# An antibody Fv at the strands and helices of an alphaproteobacterial GTPase

A helix-borne arginine, near a β-strand with exposed backbone groups, marked this site on a GTPase from Alphaproteobacteria. A script made replacements in an antibody Fv modelled against the site, and each step was compared with the current lead, the best design up to that point. All structures and binding outcomes were predictions, with no affinity measurements behind them.

Target sequence: MTSFVHLIEGDSAEARRARIADLARSSRNPPLILTETGDVPCTPLDWLMGPGCTCCLPDSHPRQRLLRAASQPLAMRILIDAGPPAVADRIIAILRAMPVRLHISILGT

Starting Fv: VH: EVQLVESGGGLVQPGGSLRLSCAASGFTLSDYQMHWVRQAPGKGLEWVASIFSDIDYASYADSVKGRFTISADTSKNTAYLQMNSLRAEDTAVYYCARVGYDYDGLGDSPSLAYWGQGTLVTVSS VL: DIQMTQSPSSLSASVGDRVTITCRASQSISYFLAWYQQKPGKAPKLLIYSNDELESGVPSRFSGSRSGTDFTLTISSLQPEDFATYYCQQSRSDTLTFGQGTKVEIK

A model of the two together, with the target as the first chain:
């Protein structure tokens, strides 16, 4: 199964958070949300860090959370707070290199 | 076998409305991003709208914002394009298209691997 | 919106020729570029996705490449069935855009 990954990009963190909240409310199934608004805060730039990101533990790193989600027997929706376009481009490069099959799309704010 | 069949095209007066349908078979519509692309006679391709049914998100070309609405009915495995306030420049063959299937290795990008036959919309007085 | 400037608008070529078609993006689009072939009265057909990946069933004489924001479709040895119109299309944005098209005609 291939997971759908939607990167939310834009210059305003407030606008990205609002878009993610709207998308989560309208989703048919609960998505995995990779953003700083959770109980274990992760910023868009945490994608660029190695193990031990600002999420405290290696198992909380956004790349590891995505790998676990994409390894499930059912396809998952994944929403990523990707930050400004330049940061989003770097996250896209990381996603493309991952050892899982992903459908990657970019949403603006 | 993946198939997309458009219907609902026809002749309509300026200011009128039409609803196009894209009946999908061979796949579950909510698993894939769906698009409408149009081509005016003798002209190039113009993207119109897309929908991510899994998150109920739609996007539109500037030329159709506020006039067209893309939607999907997953129980009927059908995508729709509601076209209101039609203008002469909306005259075109309208195609529905689906993004490609999963690719090995790297993440894939949206690309339009499957296309319907097209349905002609003519806006003329 | 991301503009895709495609060139040339048309070209004439003979069977066996090497043909190149270019698209320039107005900003970075990473690998989010596809190439399509369209024959008169038919729906477009996907040739290349993700910049340089060949769609299933497409002959290996077709290839894609990138240098910065310049993208090139190459047909290494033009065949009679390759006379058609070709379009590039970016999907880096949630508002997709096509190039203007390139018509490849018999010389």
């Amino acid at each position: 199964m291939t997971s759908f990954v939607h990167l939310i990009e834009g210059d305003s963190a407030e606008a990205r958070r609002a878009r993610i909240a709207d998308l989560a409310r309208s989703s048919r199934n609960p998505p995995l949300i990779l953003t700083e608004t959770g109980d274990v805060p992760c910023t868009p730039l945490d994608w660029l860090m190695g193990p031990g990101c600002t999420c405290c533990l290696p198992d909380s790193h956004p790349r590891q959370r995505l790998l676990r989600a994409a390894s499930q027997p059912l396809a998952m929706r994944i929403l990523i707070d990707a930050g400004p376009p330049a940061v989003a481009d770097r996250i896209i490069a990381i996603l493309r290199a991952m050892p899982v099959r992903l459908h990657i799309s970019i949403l603006g704010t | 076998e993946v198939q997309l069949v458009e219907s609902g095209g026809g002749l309509v007066q300026p200011g009128g409305s039409l609803r196009l349908s894209c009946a999908a078979s061979g796949f579950t519509l909510s698993d894939y991003q769906m698009h409408w692309v149009r081509q005016a006679p003798g002209k190039g391709l113009e993207w119109v709208a897309s929908i991510f049914s899994d998150i109920d998100y739609a996007s539109y070309a500037d030329s159709v914002k506020g006039r067209f609405t893309i939607s999907a009915d997953t129980s009927k495995n059908t995508a729709y394009l509601q076209m209101n306030s039609l203008r002469a420049e909306d005259t075109a063959v309208y195609y529905c298209a689906r993004v490609g299937y999963d690719y090995d290795g790297l993440g894939d990008s949206p690309s339009l691997a499957y296309w319907g036959q097209g349905t002609l919309v003519t806006v003329s007085s | 919106d991301i503009q895709m400037t495609q060139s040339p608008s048309s070209l004439s070529a003979s069977v066996g020729d090497r043909v190149t078609i270019t698209c320039r993006a107005s900003q970075s689009i990473s690998y989010f570029l596809a190439w399509y072939q369209q024959k008169p009265g038919k729906a477009p057909k996907l040739l290349i996705y993700s910049n340089d990946e060949l769609e299933s069933g497409v002959p290996s004489r077709f290839s894609g490449s990138r240098s910065g924001t310049d993208f090139t479709l190459t047909i290494s040895s033009l065949q009679p069935e390759d006379f058609a119109t070709y379009y590039c299309q970016q999907s880096r944005s949630d508002t997709l855009t096509f190039g203007q098209g390139t018509k490849v005609e018999i010389k």

Numbering runs sequentially along each chain, without an antibody numbering scheme. Fv residues are marked heavy or light, and all others belong to the target.

## The strand face and its flanking helices

The first step was heavy F52V + light Y31K. Heavy F52 had rested against target H6, S105 and L107, and light Y31 against I92 and R96. Predicted affinity fell. The valine only grazed H6 and L107, while the lysine put a positive charge near R96. Lost packing and repulsion probably outweighed new hydrogen bonds elsewhere, although the replacements' effects were not separated.

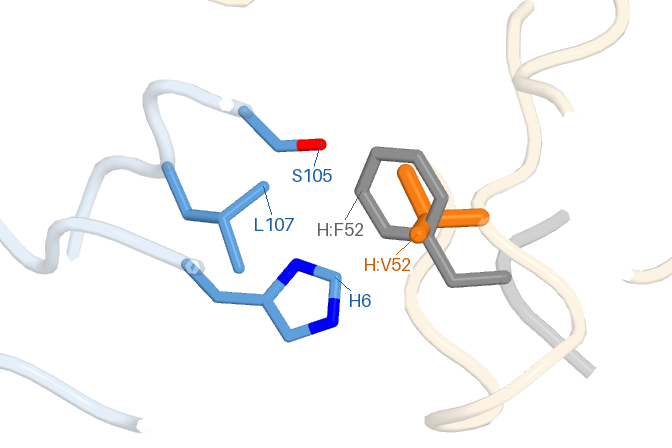
Heavy F52V is shown with the old side chain in gray, the new one in orange, and target H6, S105 and L107 in blue. These views use one predicted model apiece and draw its polar contacts as dashes; the text follows the consensus of the predictions, so the two can differ.

Heavy P110Y replaced a proline in marginal contact with target I104. Predicted binding was essentially unchanged, and the starting design was retained. The tyrosine lay against I106 and hydrogen-bonded to its backbone, but light F32 lost its packing there, suggesting an even trade.

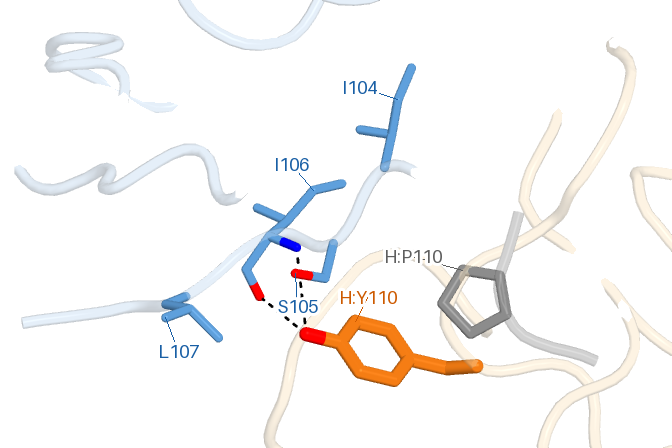
Heavy P110Y is shown beside target I104 through L107.

In heavy Y57P + G107D, the original tyrosine had hydrogen-bonded to target R19 and covered R19, L23 and L107, while the glycine had brushed R96, L102 and I104. The result was a large predicted loss. The complex could not be modelled reliably, so no new contacts could be assigned. Removing the ring, constraining a loop with proline or adding a charge could each have contributed.

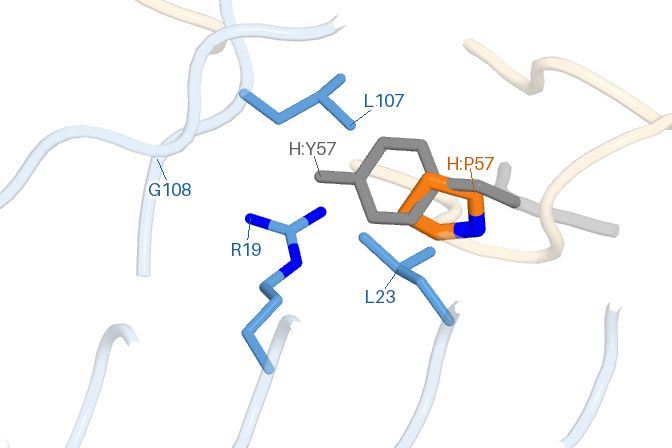
Heavy Y57P is shown with target R19, L23, L107 and G108.

Light S28R + F32T altered a serine just within reach of target D89 and a phenylalanine seated on I92 and I106. Predicted binding was reduced. Salt bridges appeared from light R28 to D89 and from light D94 to R19, but the threonine scarcely reached I106, and contacts with L107 and G108 were lost elsewhere. The added charge pairs apparently could not offset the poorer packing.

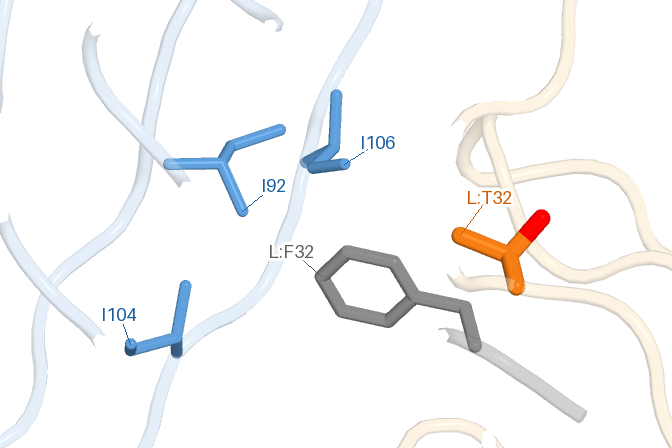
Light F32T is shown with target I92, I104 and I106.

## Around target R96 and the acidic patch

Heavy L106Q changed a leucine that only skimmed target R96. Predicted affinity held level, and the replacement was not kept. The glutamine made glancing contact with R96, R101 and L102, consistent with a side chain contributing little. A new backbone hydrogen bond between heavy D54 and R28 brought no evident benefit.

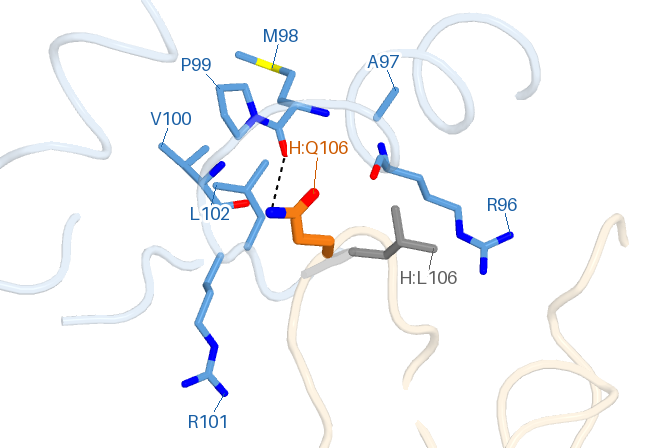
Heavy L106Q is shown beside target R96 through L102.

Heavy F52L + light R92E replaced the ring lying on target H6, S105 and L107, along with an arginine that formed salt bridges to E9 and D89 and leaned on I106. Predicted affinity fell sharply. No dependable bound arrangement emerged. A glutamate facing acidic residues would plausibly be repelled, although the leucine may have shared responsibility.

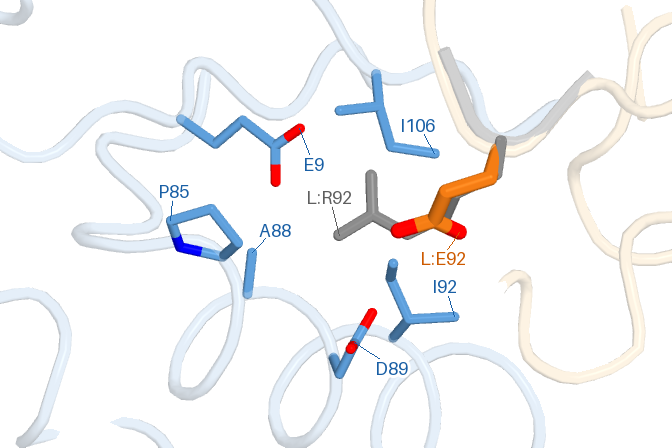
Light R92E, overlaid on the earlier design's pose, is shown with target E9, D89, I92 and I106.

In heavy S30D + G107H, the serine had made no persistent target contact, and the glycine had lightly touched R96, L102 and I104. This step gave a predicted gain and became the current lead. The histidine fitted against R96 and L102 and hydrogen-bonded to the R96 backbone, while the aspartate had no steady partner. Filling the space beside the glycine was the likelier cause, but neither replacement was tested alone.

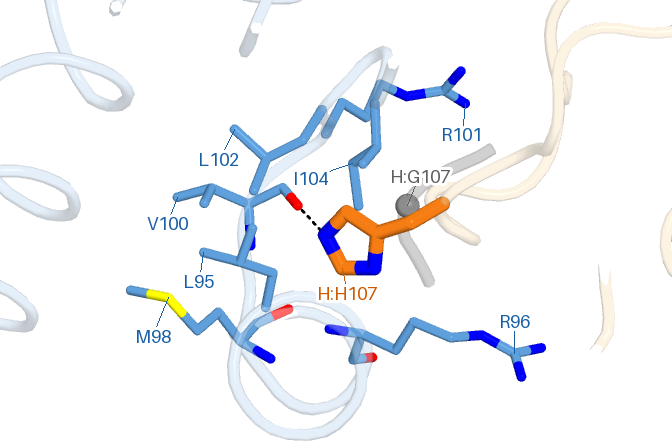
Heavy G107H is shown with target L95, R96, M98, V100 and L102.

Light R92D changed only the arginine paired with target E9 and D89. Predicted binding was greatly reduced. The Fv could no longer be placed with confidence. This isolated replacement, in agreement with the earlier glutamate variant, suggested that the acidic patch favored a positive partner.

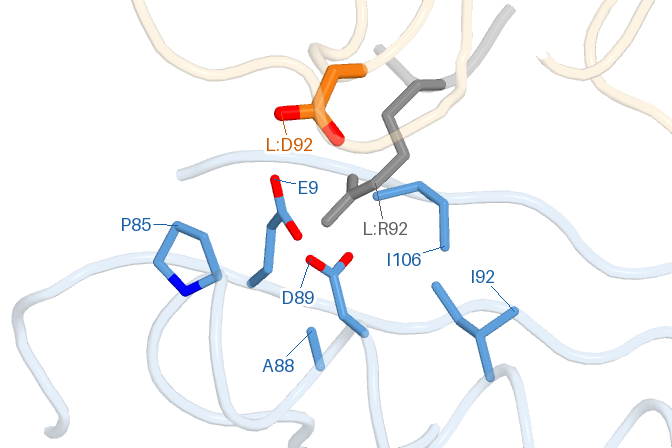
Light R92D is shown with target E9, D89, I92 and I106.

Light Y31D replaced the tyrosine lying against target I92 and R96. A predicted loss followed. The aspartate formed a salt bridge with R96, but the ring's packing disappeared, as did a hydrogen bond from heavy D108 to H103. Arginine offers a flat head and an aliphatic stem as well as a charge, and covering that surface seemed more useful here than pairing the charge.

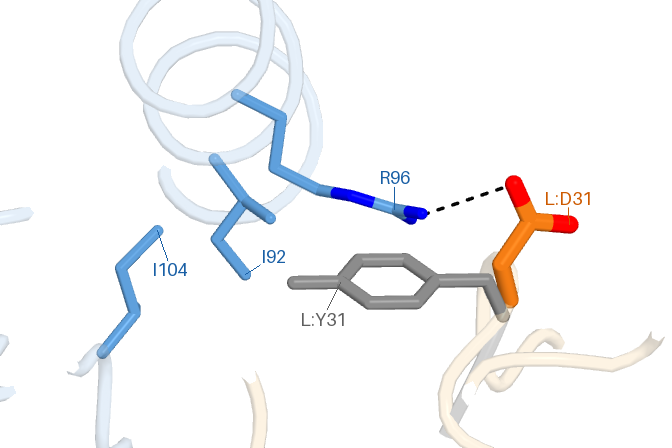
Light Y31D is shown with target I92, R96 and I104.

## CDR-H3 along the strand edge and the neighboring loops

Heavy Y101V replaced a tyrosine packed against target F4 and H103. Predicted affinity rose, and the valine joined the current lead. It kept the F4 contact, while heavy P110 settled against S105 and light F32 against I104. The smaller side chain may have let the surrounding loops sit closer to the strand.

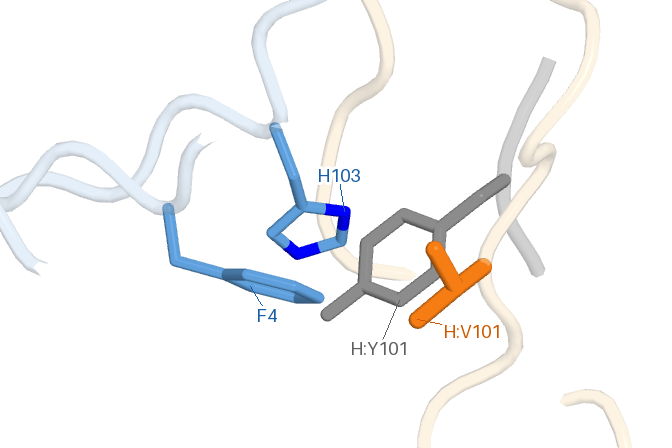
Heavy Y101V is shown with target F4 and H103.

Heavy L106I + D108E involved residues whose backbones both hydrogen-bonded to that of target L102. The aspartate also paired with the I104 backbone and met H103 through packing and a hydrogen bond. Predicted binding was reduced. The backbone pairing survived and heavy H107 gained contact with L95, but the H103 interactions vanished. The longer glutamate or the β-branched isoleucine may have fitted less well.

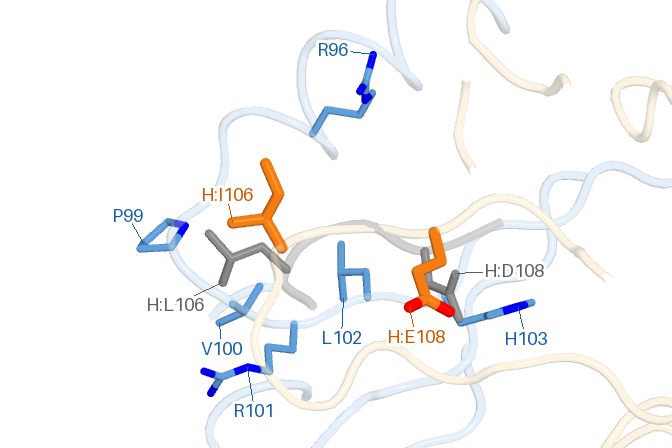
Heavy L106I + D108E is shown with target R96, R101, L102 and H103.

Heavy D104G + light F32M changed an aspartate at the fringe of target R101 and the ring covering I92, I104 and I106. There was no appreciable predicted gain or loss, so the current lead stood. Methionine reached the same isoleucines, and hydrogen bonds appeared elsewhere to T2, R28 and R101. A long, flexible hydrophobic side chain apparently could stand in for the ring.

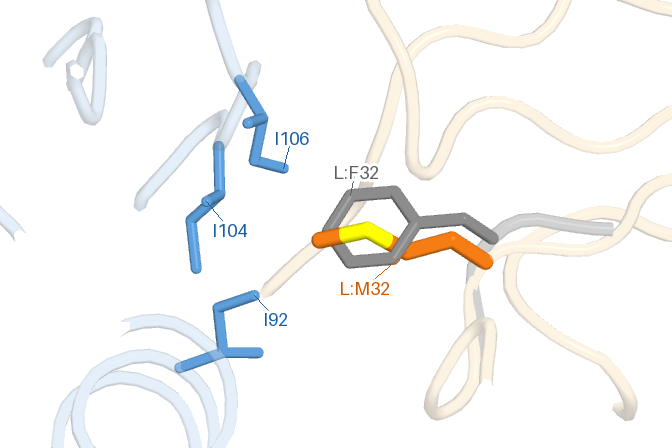
Light F32M is shown with target I92, I104 and I106.

Heavy Y103D + D108S replaced a tyrosine resting on target T2 and the aspartate engaging L102, H103 and I104. Predicted affinity stayed about the same, and neither replacement was carried forward. Heavy D103 only grazed R101, and the serine kept the backbone pairing without the H103 contacts. Those contacts therefore seemed dispensable, unless new hydrogen bonds to R77 and V100 compensated, and their loss alone might not explain the result with glutamate.

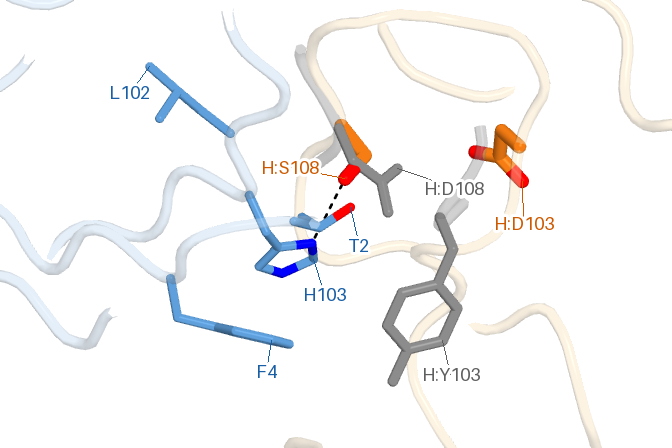
Heavy Y103D + D108S is shown with target T2, F4, L102 and H103.

In heavy D102E + light F32I, the aspartate had scarcely met target T2, whereas the phenylalanine had spanned I92, I104 and I106. The step produced a predicted loss. The glutamate stayed peripheral, near T2 and R101, and the isoleucine packed only against I92. Taken with the threonine and methionine variants, this suggested that reach mattered as well as hydrophobicity, though each came with another replacement.

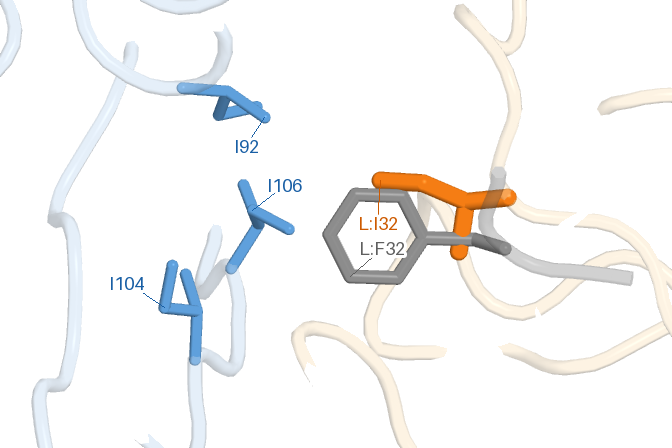
Light F32I is shown with target I92, I104 and I106.

Heavy D56G + light Y31F changed an aspartate lying against target S26 and the tyrosine on R96. Predicted binding improved, and both replacements were kept. The phenylalanine preserved the R96 packing, while the glycine largely withdrew from S26. Hydrogen bonds involving backbone atoms formed from heavy D31 to R77, heavy D54 to R28 and heavy H107 to V100. Glycine may have relaxed CDR-H2, but these bonds had also appeared in neutral steps, so the contacts did not fully explain the result.

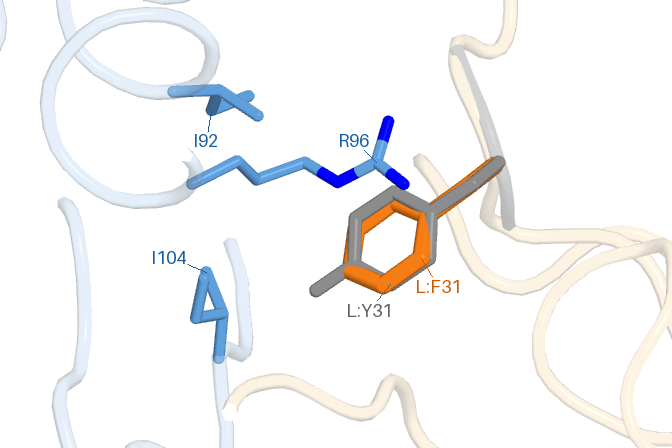
Light Y31F is shown with target I92, R96 and I104.

## The whole interface

The best design carried heavy S30D + D56G + Y101V + G107H and light Y31F. It showed a large predicted gain over the start, and its interface was modelled with confidence.

Final Fv: VH: EVQLVESGGGLVQPGGSLRLSCAASGFTLDDYQMHWVRQAPGKGLEWVASIFSDIGYASYADSVKGRFTISADTSKNTAYLQMNSLRAEDTAVYYCARVGVDYDGLHDSPSLAYWGQGTLVTVSS VL: DIQMTQSPSSLSASVGDRVTITCRASQSISFFLAWYQQKPGKAPKLLIYSNDELESGVPSRFSGSRSGTDFTLTISSLQPEDFATYYCQQSRSDTLTFGQGTKVEIK

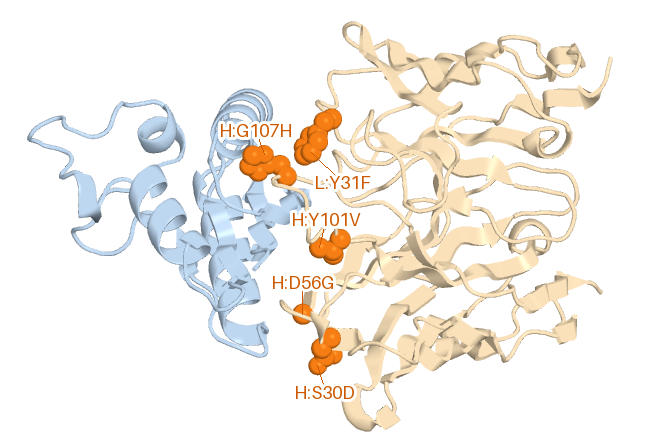
The final complex is shown with the target in pale blue, the Fv in pale orange and the side chains that differ from the start as orange spheres.

On the light chain, the predictions favored arginine at position 92, facing target E9 and D89. They also favored an aromatic ring at light 31 against R96, and phenylalanine at light 32 across I92, I104 and I106, with methionine tolerated.

On the heavy chain, the favored design paired the backbone at positions 106 and 108 with the target's L102 to I104 strand. Histidine at heavy 107 lay against R96 and L102 and bonded to the nearby backbone, while compact valine at heavy 101 was preferred to tyrosine beside F4. Heavy F52, I55 and Y57 supplied nonpolar packing around H6, L23 and L107, and the acidic heavy D31 and D54 paired with R77.

The predictions argued most clearly against an acid at light 92, and also against one at light 31. Paired replacements gave less direct warnings against lysine at light 31, short branched residues at light 32, and removal of the rings at heavy 52 and 57. Where a step traded aromatic packing for new salt bridges, predicted affinity fell.